# Designing a minibinder against Listeria phage Gp15

A tyrosine on one helix of the target, the Gp15 protein of a Listeria bacteriophage, marks this binding site. Glutamine, asparagine and arginine side chains surround it, and the preceding loop carries an aspartate, a phenylalanine, a leucine and a lysine.

Target sequence: MTMFSLTSKKNKADRHVTYKGEKVLISITFDNVIKAIKLYDDKFLKENQKIYIMYRMFVKDYKKYNHTPRDVIRITDLIYKELNKSDSDTGAADNEELYNFFEDAERIYASFLIDYNIDLLNEVGVLSWDEFIALFNNLSEKTPIMQAIMYRGCEVPSGPENKEERRRIRKMKEFYELKSQREKREKQILEQMEKEFL

Starting design, a 78-residue minibinder: MDELEELIREIFKALGFTEDEVDFLIEAMEQFDDEEPMLYNLFSILSYMDEDEVEEVLEENGLDELFEEFLEWKKEKE

Modelled complex:
């Protein structure tokens, strides 16, 4: 697992994977990785289709290589290994409760403008995933996405002296609630009801 | 089903896929017995491609409105 480095180009978007002695140029931009996250769990696609889409998204100028389907499968596996190096420090398992790159897209976009004066739409195809994550993880508390994360993760205060604060926080949690998390909760309730009536 | 498969092949070719790439993608589609699941599979593949190219090709084939309806429906299911 590698850390972000100021003295290396390894955190830039363009990288190589080596397949049968050939250097294949890939682009690990933030937009490619966000698409790959959606692609991984896409229920309308078969596995070999996901593999090809990954290859076409990440391999720059893929047409020049004339890779066979078997080559595509192997190169895509190398791409996944390269992505895994980048994701080791993010704590990905905890993130789905606090943010979602698709539901929070506008909040994330605004937050980068506020803190960094970075227009993420101008960075499509350019800003690397490692650069994006480094900036995302260091966004200030005042930004819209960090406000959403804070309310989603904070505890609801107890006790009669906290009645107004409790009401406020519940309202904010409802406002910021991720659709994905609401659906997960509803599915779990349904499964629990099914178990009780068997 | 032969007619839908031929349409799918034409769409992929218009988007710059080679014959080998089309064969690779369609191999998975052979598992579908109905037109609707095949069309959803096609639309999901296209959703990861360039919006402007996809829209132009689908408009030429009369599928652009159905594609937009699919995208909204898929967003609700996810």
């Amino acid at each position: 697992m590698t850390m972000f480095s100021l003295t290396s180009k390894k955190n830039k978007a363009d990288r190589h994977v080596t397949y049968k002695g050939e250097k294949v140029l890939i682009s690990i931009t933030f937009d490619n990785v966000i698409k790959a996250i959606k692609l991984y769990d896409d229920k309308f696609l078969k596995e070999n289709q996901k593999i090809y889409i990954m290859y076409r998204m990440f391999v720059k100028d893929y047409k020049k290589y004339n890779h066979t389907p078997r080559d595509v499968i192997r190169i895509t596996d190398l791409i996944y290994k390269e992505l895994n190096k980048s994701d080791s420090d993010t704590g990905a398992a905890d993130n789905e409760e606090l943010y979602n790159f698709f539901e929070d897209a506008e909040r994330i976009y605004a937050s980068f403008l506020i803190d960094y004066n970075i227009d993420l739409l101008n960075e499509v195809g350019v800003l690397s995933w490692d650069e994006f994550i480094a900036l995302f993880n260091n966004l200030s508390e005042k930004t819209p996405i960090m406000q959403a994360i804070m309310y989603r993760g904070c505890e609801v205060p107890s006790g009669p002296e906290n009645k107004e604060e409790r009401r406020r926080i519940r309202k904010m949690k409802e406002f910021y609630e991720l659709k994905s998390q609401r659906e997960k909760r509803e599915k779990q309730i349904l499964e629990q009801m099914e178990k009780e009536f068997l | 089903m032969d007619e839908l498969e031929e349409l799918i092949r034409e769409i992929f070719k218009a988007l710059g896929f080679t014959e080998d790439e089309v064969d690779f993608l369609i191999e998975a589609m052979e598992q579908f017995d109905d037109e609707e699941p095949m069309l959803y599979n096609l639309f999901s593949i296209l959703s990861y491609m360039d919006e402007d190219e996809v829209e132009e090709v689908l408009e030429e084939n009369g599928l652009d409105e159905l594609f937009e309806e699919f995208l909204e429906w898929k967003k609700e299911k996810e």

Every structure and binding outcome here comes from prediction, and none from measurement. Each trial applies its swaps to the current lead, the best binder so far, and is compared with it.

## Tyr52 and the neighbouring target loop

Trial 1 makes Phe17Ile and Asp20Ser, and predicted binding improves. Binder Phe17, in a loop, rests against target Tyr52 and Arg56, whereas the smaller isoleucine only grazes them. Position 20, in helix 2, has no lasting target contact in either form. The contacts do not explain the gain. Both swaps carry forward.

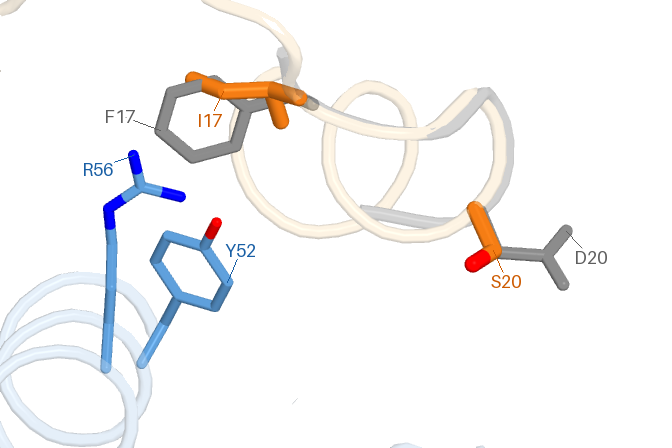
Phe17Ile and Asp20Ser with target Tyr52 and Arg56, showing old side chains in gray, new ones in orange and target residues in blue. Here and below, any dashes link polar atoms that lie close in one sampled model; the description keeps to bonds found in a majority of the models.

With Phe24Leu and Lys74Tyr in trial 2, the binder's modelled hold loosens sharply. In helix 2, Leu24 still meets target Asn48 and Pro69 but loses Tyr52. In helix 5, Tyr74 lies against target Lys38 and Phe44 and trades a salt bridge to Asp42 for a hydrogen bond. Binder Phe32, Phe70 and Glu78 also lose packing. Either swap could be responsible, and neither is kept.

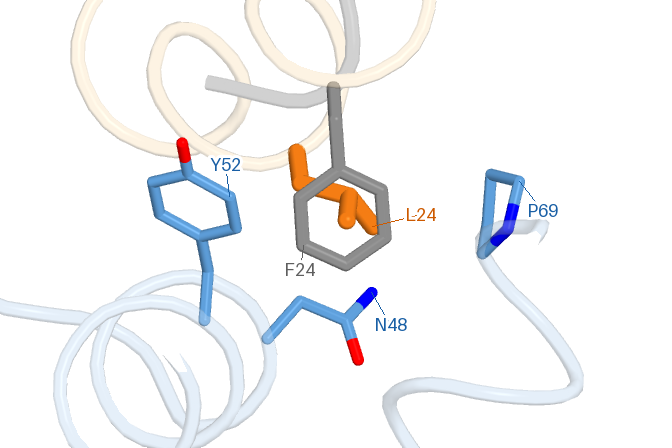
Phe24Leu with target Asn48, Tyr52 and Pro69.

Trial 3 pairs Ala28Ile with Asn41Ser, and modelling suggests a large loss of affinity. Loop residue Ile28 adds target Asn48 to alanine's contacts with Lys46 and Gln49. In helix 3, binder Asn41 hydrogen-bonds to target Gln49 and the Phe44 backbone, but the shorter serine reaches only Gln49. The missing bond or the added bulk may account for the loss. The pair is discarded.

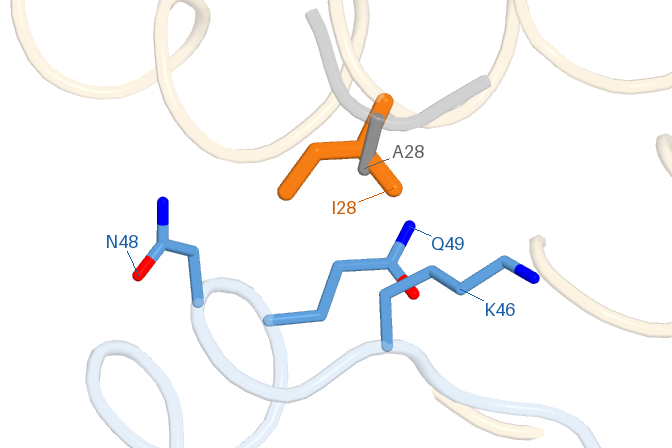
Ala28Ile with target Lys46, Asn48 and Gln49.

With Leu15Gln and Leu25Ile installed in trial 4, the design is expected to be a far inferior binder. Gln15, in helix 1, gains a hydrogen bond to target Arg56. Ile25, in helix 2, keeps target Tyr52 but gives up both packing and a backbone hydrogen bond with Gln49. Isoleucine branches close to the backbone and may fit poorly here. Both leucines stay.

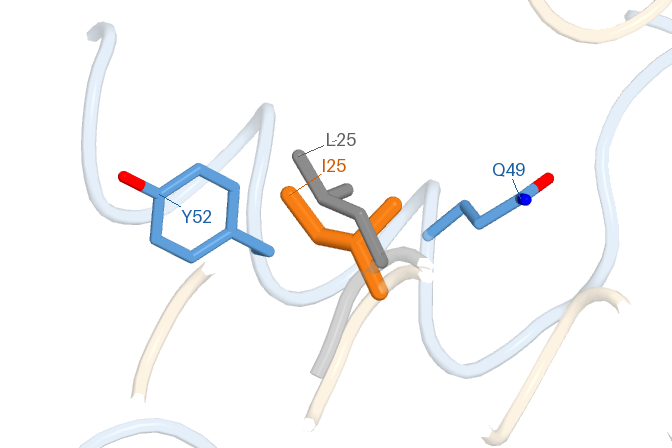
Leu25Ile with target Gln49 and Tyr52.

## The binder loops facing target Arg56 and Lys46

In trial 5, Pro37Ala and Met49Phe strengthen the predicted association relative to the current lead. Position 37, in helix 3, makes no stable target contact before or after. Loop residue Met49 only brushes target Arg56, while phenylalanine settles against both Arg56 and Tyr52. An aromatic ring suits a flat guanidinium group and a neighbouring ring, making this swap the likelier contributor. Binder Phe24 also gains target Ile73, and binder Phe70 leaves target Phe44. Both swaps join the lead.

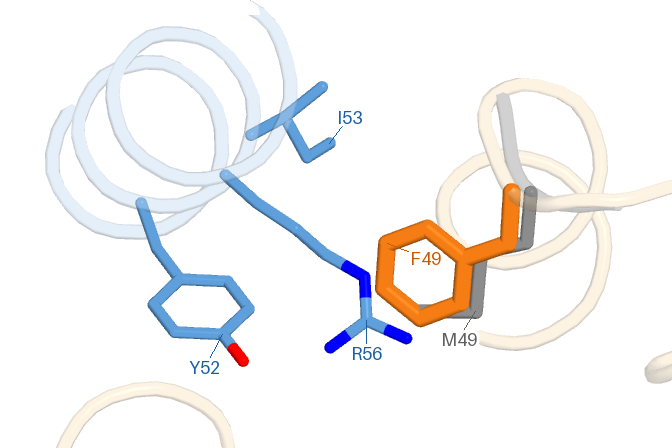
Met49Phe with target Tyr52, Ile53 and Arg56.

Ala28Gly and Lys77Arg, in trial 6, appear to improve binding in the model. Gly28 retains little of alanine's contact with target Lys46, and position 77 in helix 5 only skims target Lys179 either way. The new contacts lie elsewhere: binder Phe24 and Glu27 form backbone hydrogen bonds to target Asn48, and Phe24 reaches target Ile51. Glycine's small size and flexibility may let this stretch sit closer. Both swaps are kept.

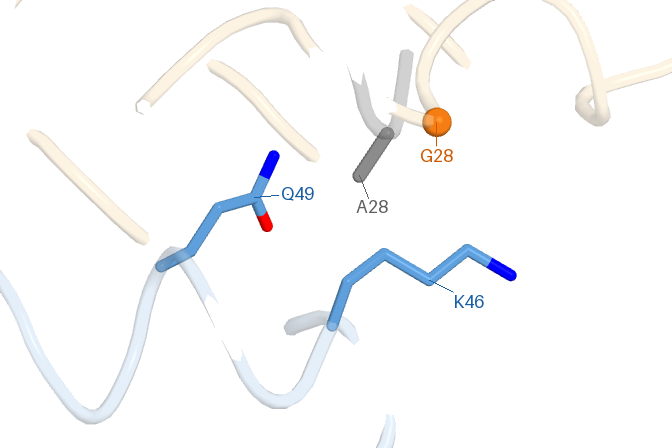
Ala28Gly with target Lys46 and Gln49.

## Around target Lys38, Asp42 and Phe44

Under Phe32Ile and Lys74Leu in trial 7, predicted binding is essentially preserved. Loop residue 32 loses its contact with target Lys46. Leu74 cannot form lysine's salt bridge to target Asp42 and hardly reaches Phe44. These contacts therefore seem dispensable, but the lead stays as it is.

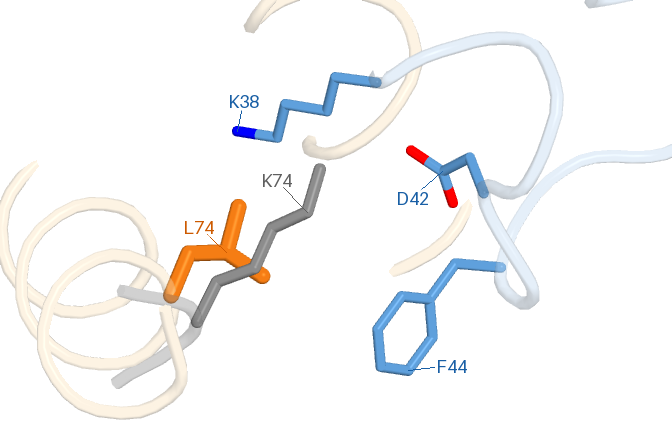
Lys74Leu with target Lys38, Asp42 and Phe44.

With Met29Gln and Lys74Arg in trial 8, the computed hold is about unchanged. Loop residue 29 remains at the fringe of target Gln49. Arg74 keeps the salt bridge to target Asp42 and the contact with Phe44, while bringing its positive charge near that of target Lys38. Binder Gly16 gains a backbone hydrogen bond to target Lys63. Neither swap is adopted.

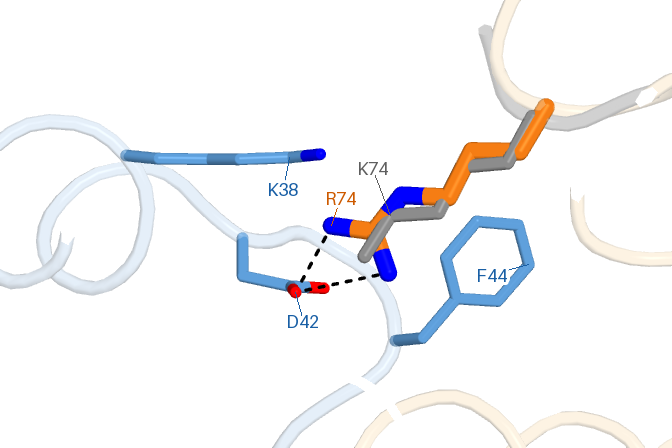
Lys74Arg with target Lys38, Asp42 and Phe44.

Trial 9 makes Phe49Tyr and Glu78Arg, and modelling suggests the binder loses affinity. Tyr49 stays against target Arg56 but leaves Tyr52. Reversing the charge of the binder's last residue replaces a salt bridge to target Lys38 with packing against Lys38 and Phe102. Binder Phe24 also loses target Ile51, and Glu27 its bond to target Asn48. New contacts from binder Gly16, Glu21 and Gln31 apparently do not compensate, and the pair is dropped.

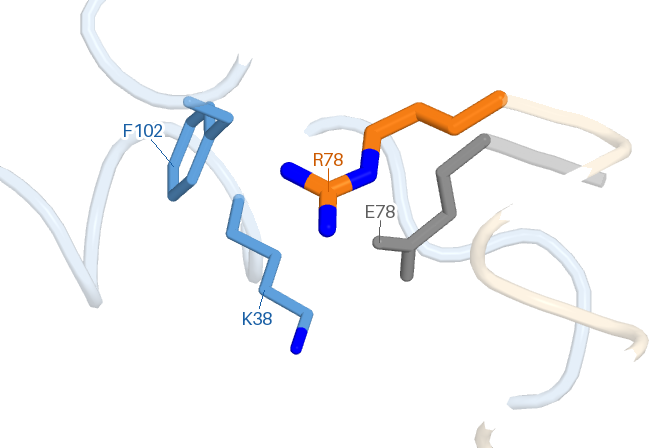
Glu78Arg with target Lys38 and Phe102.

With Gln31Glu and Lys74Asn in trial 10, the design is predicted to be a roughly equivalent binder. Loop residue 31 turns its hydrogen bond with target Lys46 into a salt bridge. Asn74 loses target Asp42 and Phe44, while binder Arg77 picks up Phe44. The changes may cancel, or each may matter little. The current lead stands.

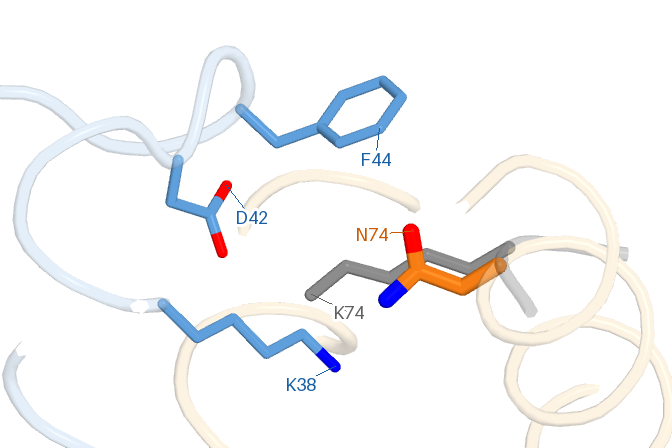
Lys74Asn with target Lys38, Asp42 and Phe44.

## Along the target from Phe44 to Arg56

In trial 11, Gln31Met and Phe49Val greatly weaken the predicted association. Met31 gives up the hydrogen bond to target Lys46. Val49 loses target Tyr52 and scarcely meets Arg56, suggesting it is too short to replace the ring. Binder Phe24, Glu27 and Ile45 also lose target Ile51, Asn48 and Ile53, respectively. Neither swap is kept.

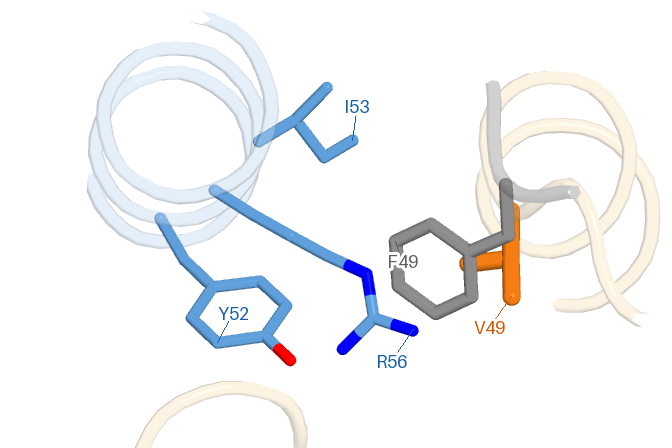
Phe49Val with target Tyr52, Ile53 and Arg56.

Phe24Tyr and Glu53Asp, in trial 12, appear to have little effect on modelled binding. Tyr24 keeps target Asn48, Tyr52 and Pro69 and adds a hydrogen bond to the Asn48 backbone, perhaps offsetting the loss of Ile51 and Ile73. Binder position 53, in helix 4, loses a glancing contact with target Arg56, and binder Phe49 slips off target Tyr52. The lead is unchanged.

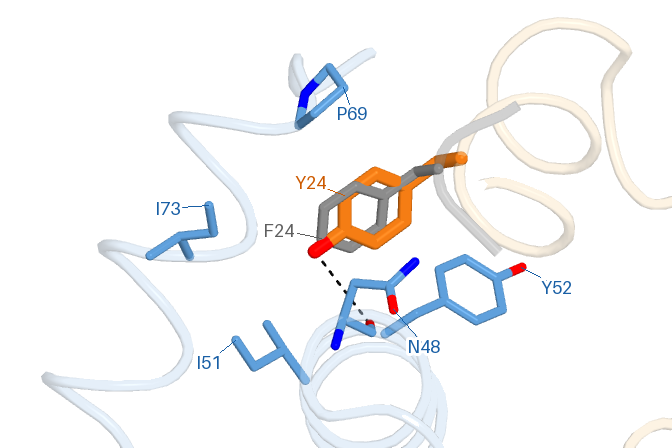
Phe24Tyr with target Asn48, Ile51, Tyr52, Pro69 and Ile73.

Under Asn41Asp and Glu78Ala in trial 13, predicted binding is impaired. Aspartate lacks asparagine's side-chain hydrogen-bond donor, and the bonds to target Phe44 and Gln49 disappear. Ala78 forfeits the salt bridge to target Lys38, and binder Glu27, Phe32 and Ser44 lose contacts too. The result echoes trials 3 and 9 without isolating either position. Both swaps are discarded.

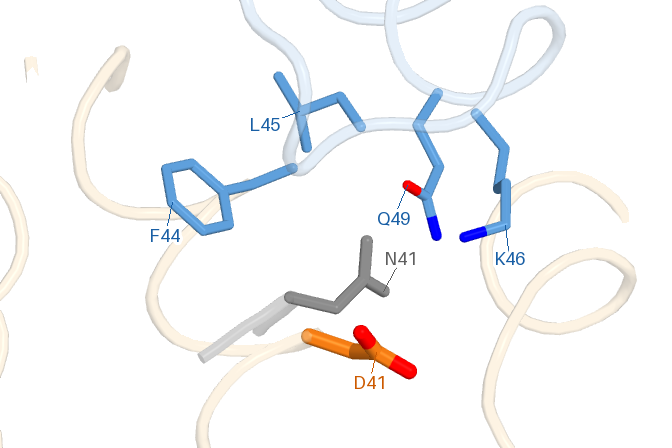
Asn41Asp with target Phe44, Leu45, Lys46 and Gln49.

With Phe49Asn and Glu76Phe in trial 14, the modelled hold loosens greatly. Asn49 hydrogen-bonds to target Arg56, apparently a poor substitute for a ring lying against Arg56 and Tyr52. In helix 5, Phe76 loses the backbone hydrogen bond to target Lys179. Binder Phe24 and Glu27 again let go of target Ile51 and Asn48, respectively. The pair is not carried forward.

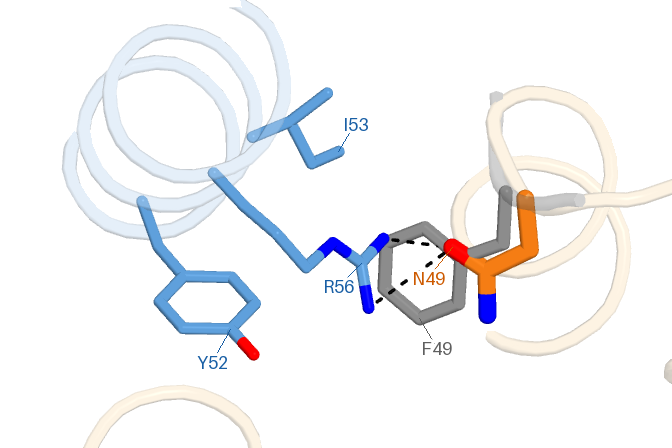
Phe49Asn with target Tyr52, Ile53 and Arg56.

Trial 15 combines Leu15Tyr with Phe24Leu, and modelling suggests a loss of affinity. Tyr15 gains a backbone hydrogen bond to target Lys63. Leu24 still touches target Asn48 and Tyr52 but loses Ile51, Pro69 and Ile73. The binder's backbone bonds to Asn48 vanish, and its Phe49 leaves target Tyr52. Together with trial 2, this suggests leucine cannot cover the surface that a ring does. Neither swap is kept.

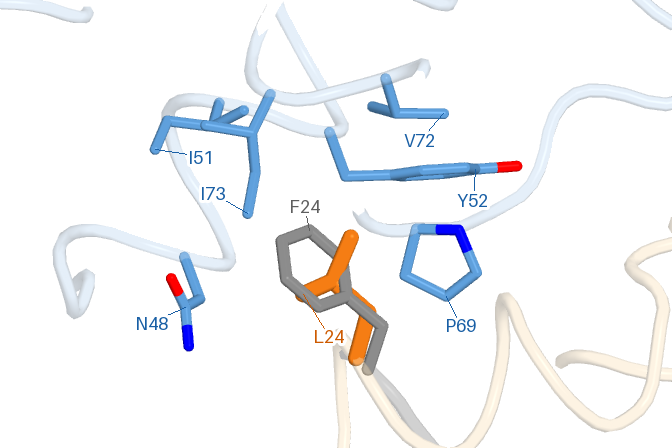
Phe24Leu with target Asn48, Ile51, Tyr52, Pro69, Val72 and Ile73.

## The whole interface

The best design is the lead from trial 6, carrying Phe17Ile, Asp20Ser, Ala28Gly, Pro37Ala, Met49Phe and Lys77Arg. It is predicted to bind far better than the start, and its interface is modelled with confidence.

Final sequence: MDELEELIREIFKALGITESEVDFLIEGMEQFDDEEAMLYNLFSILSYFDEDEVEEVLEENGLDELFEEFLEWKKERE

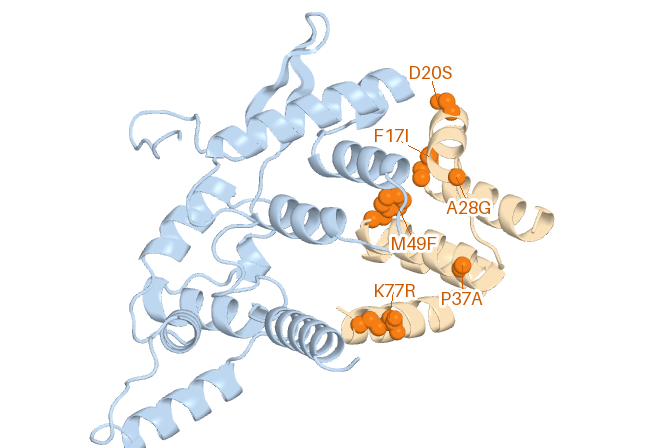
The final complex, with the target in pale blue, the binder in pale orange and side chains that differ from the start as orange spheres.

Because swaps come in pairs, preferences at single positions are inferences. The predictions favor aromatic side chains around target Tyr52: phenylalanine or tyrosine at binder position 24, and phenylalanine at 49, where it also meets target Arg56. They favor binder Leu25 against target Gln49, and Asn41 bridging target Gln49 and the Phe44 backbone. Glycine at binder position 28 accompanies backbone bonds to target Asn48, and glutamate at 78 pairs with target Lys38.

Binder Tyr40, Ser44, Ile45, Tyr48 and Trp73 cover the target patch around Asp42, Phe44, Leu45 and Ile53, though no trial tests them. Binder position 74 seems permissive despite its salt bridge, accepting leucine, arginine or asparagine.

The predictions argue against leucine at 24, isoleucine at 25 or 28, serine or aspartate at 41, and removing the negative charge at 78. At 49, tyrosine accompanies a drop in predicted binding, and the smaller valine and asparagine accompany large ones.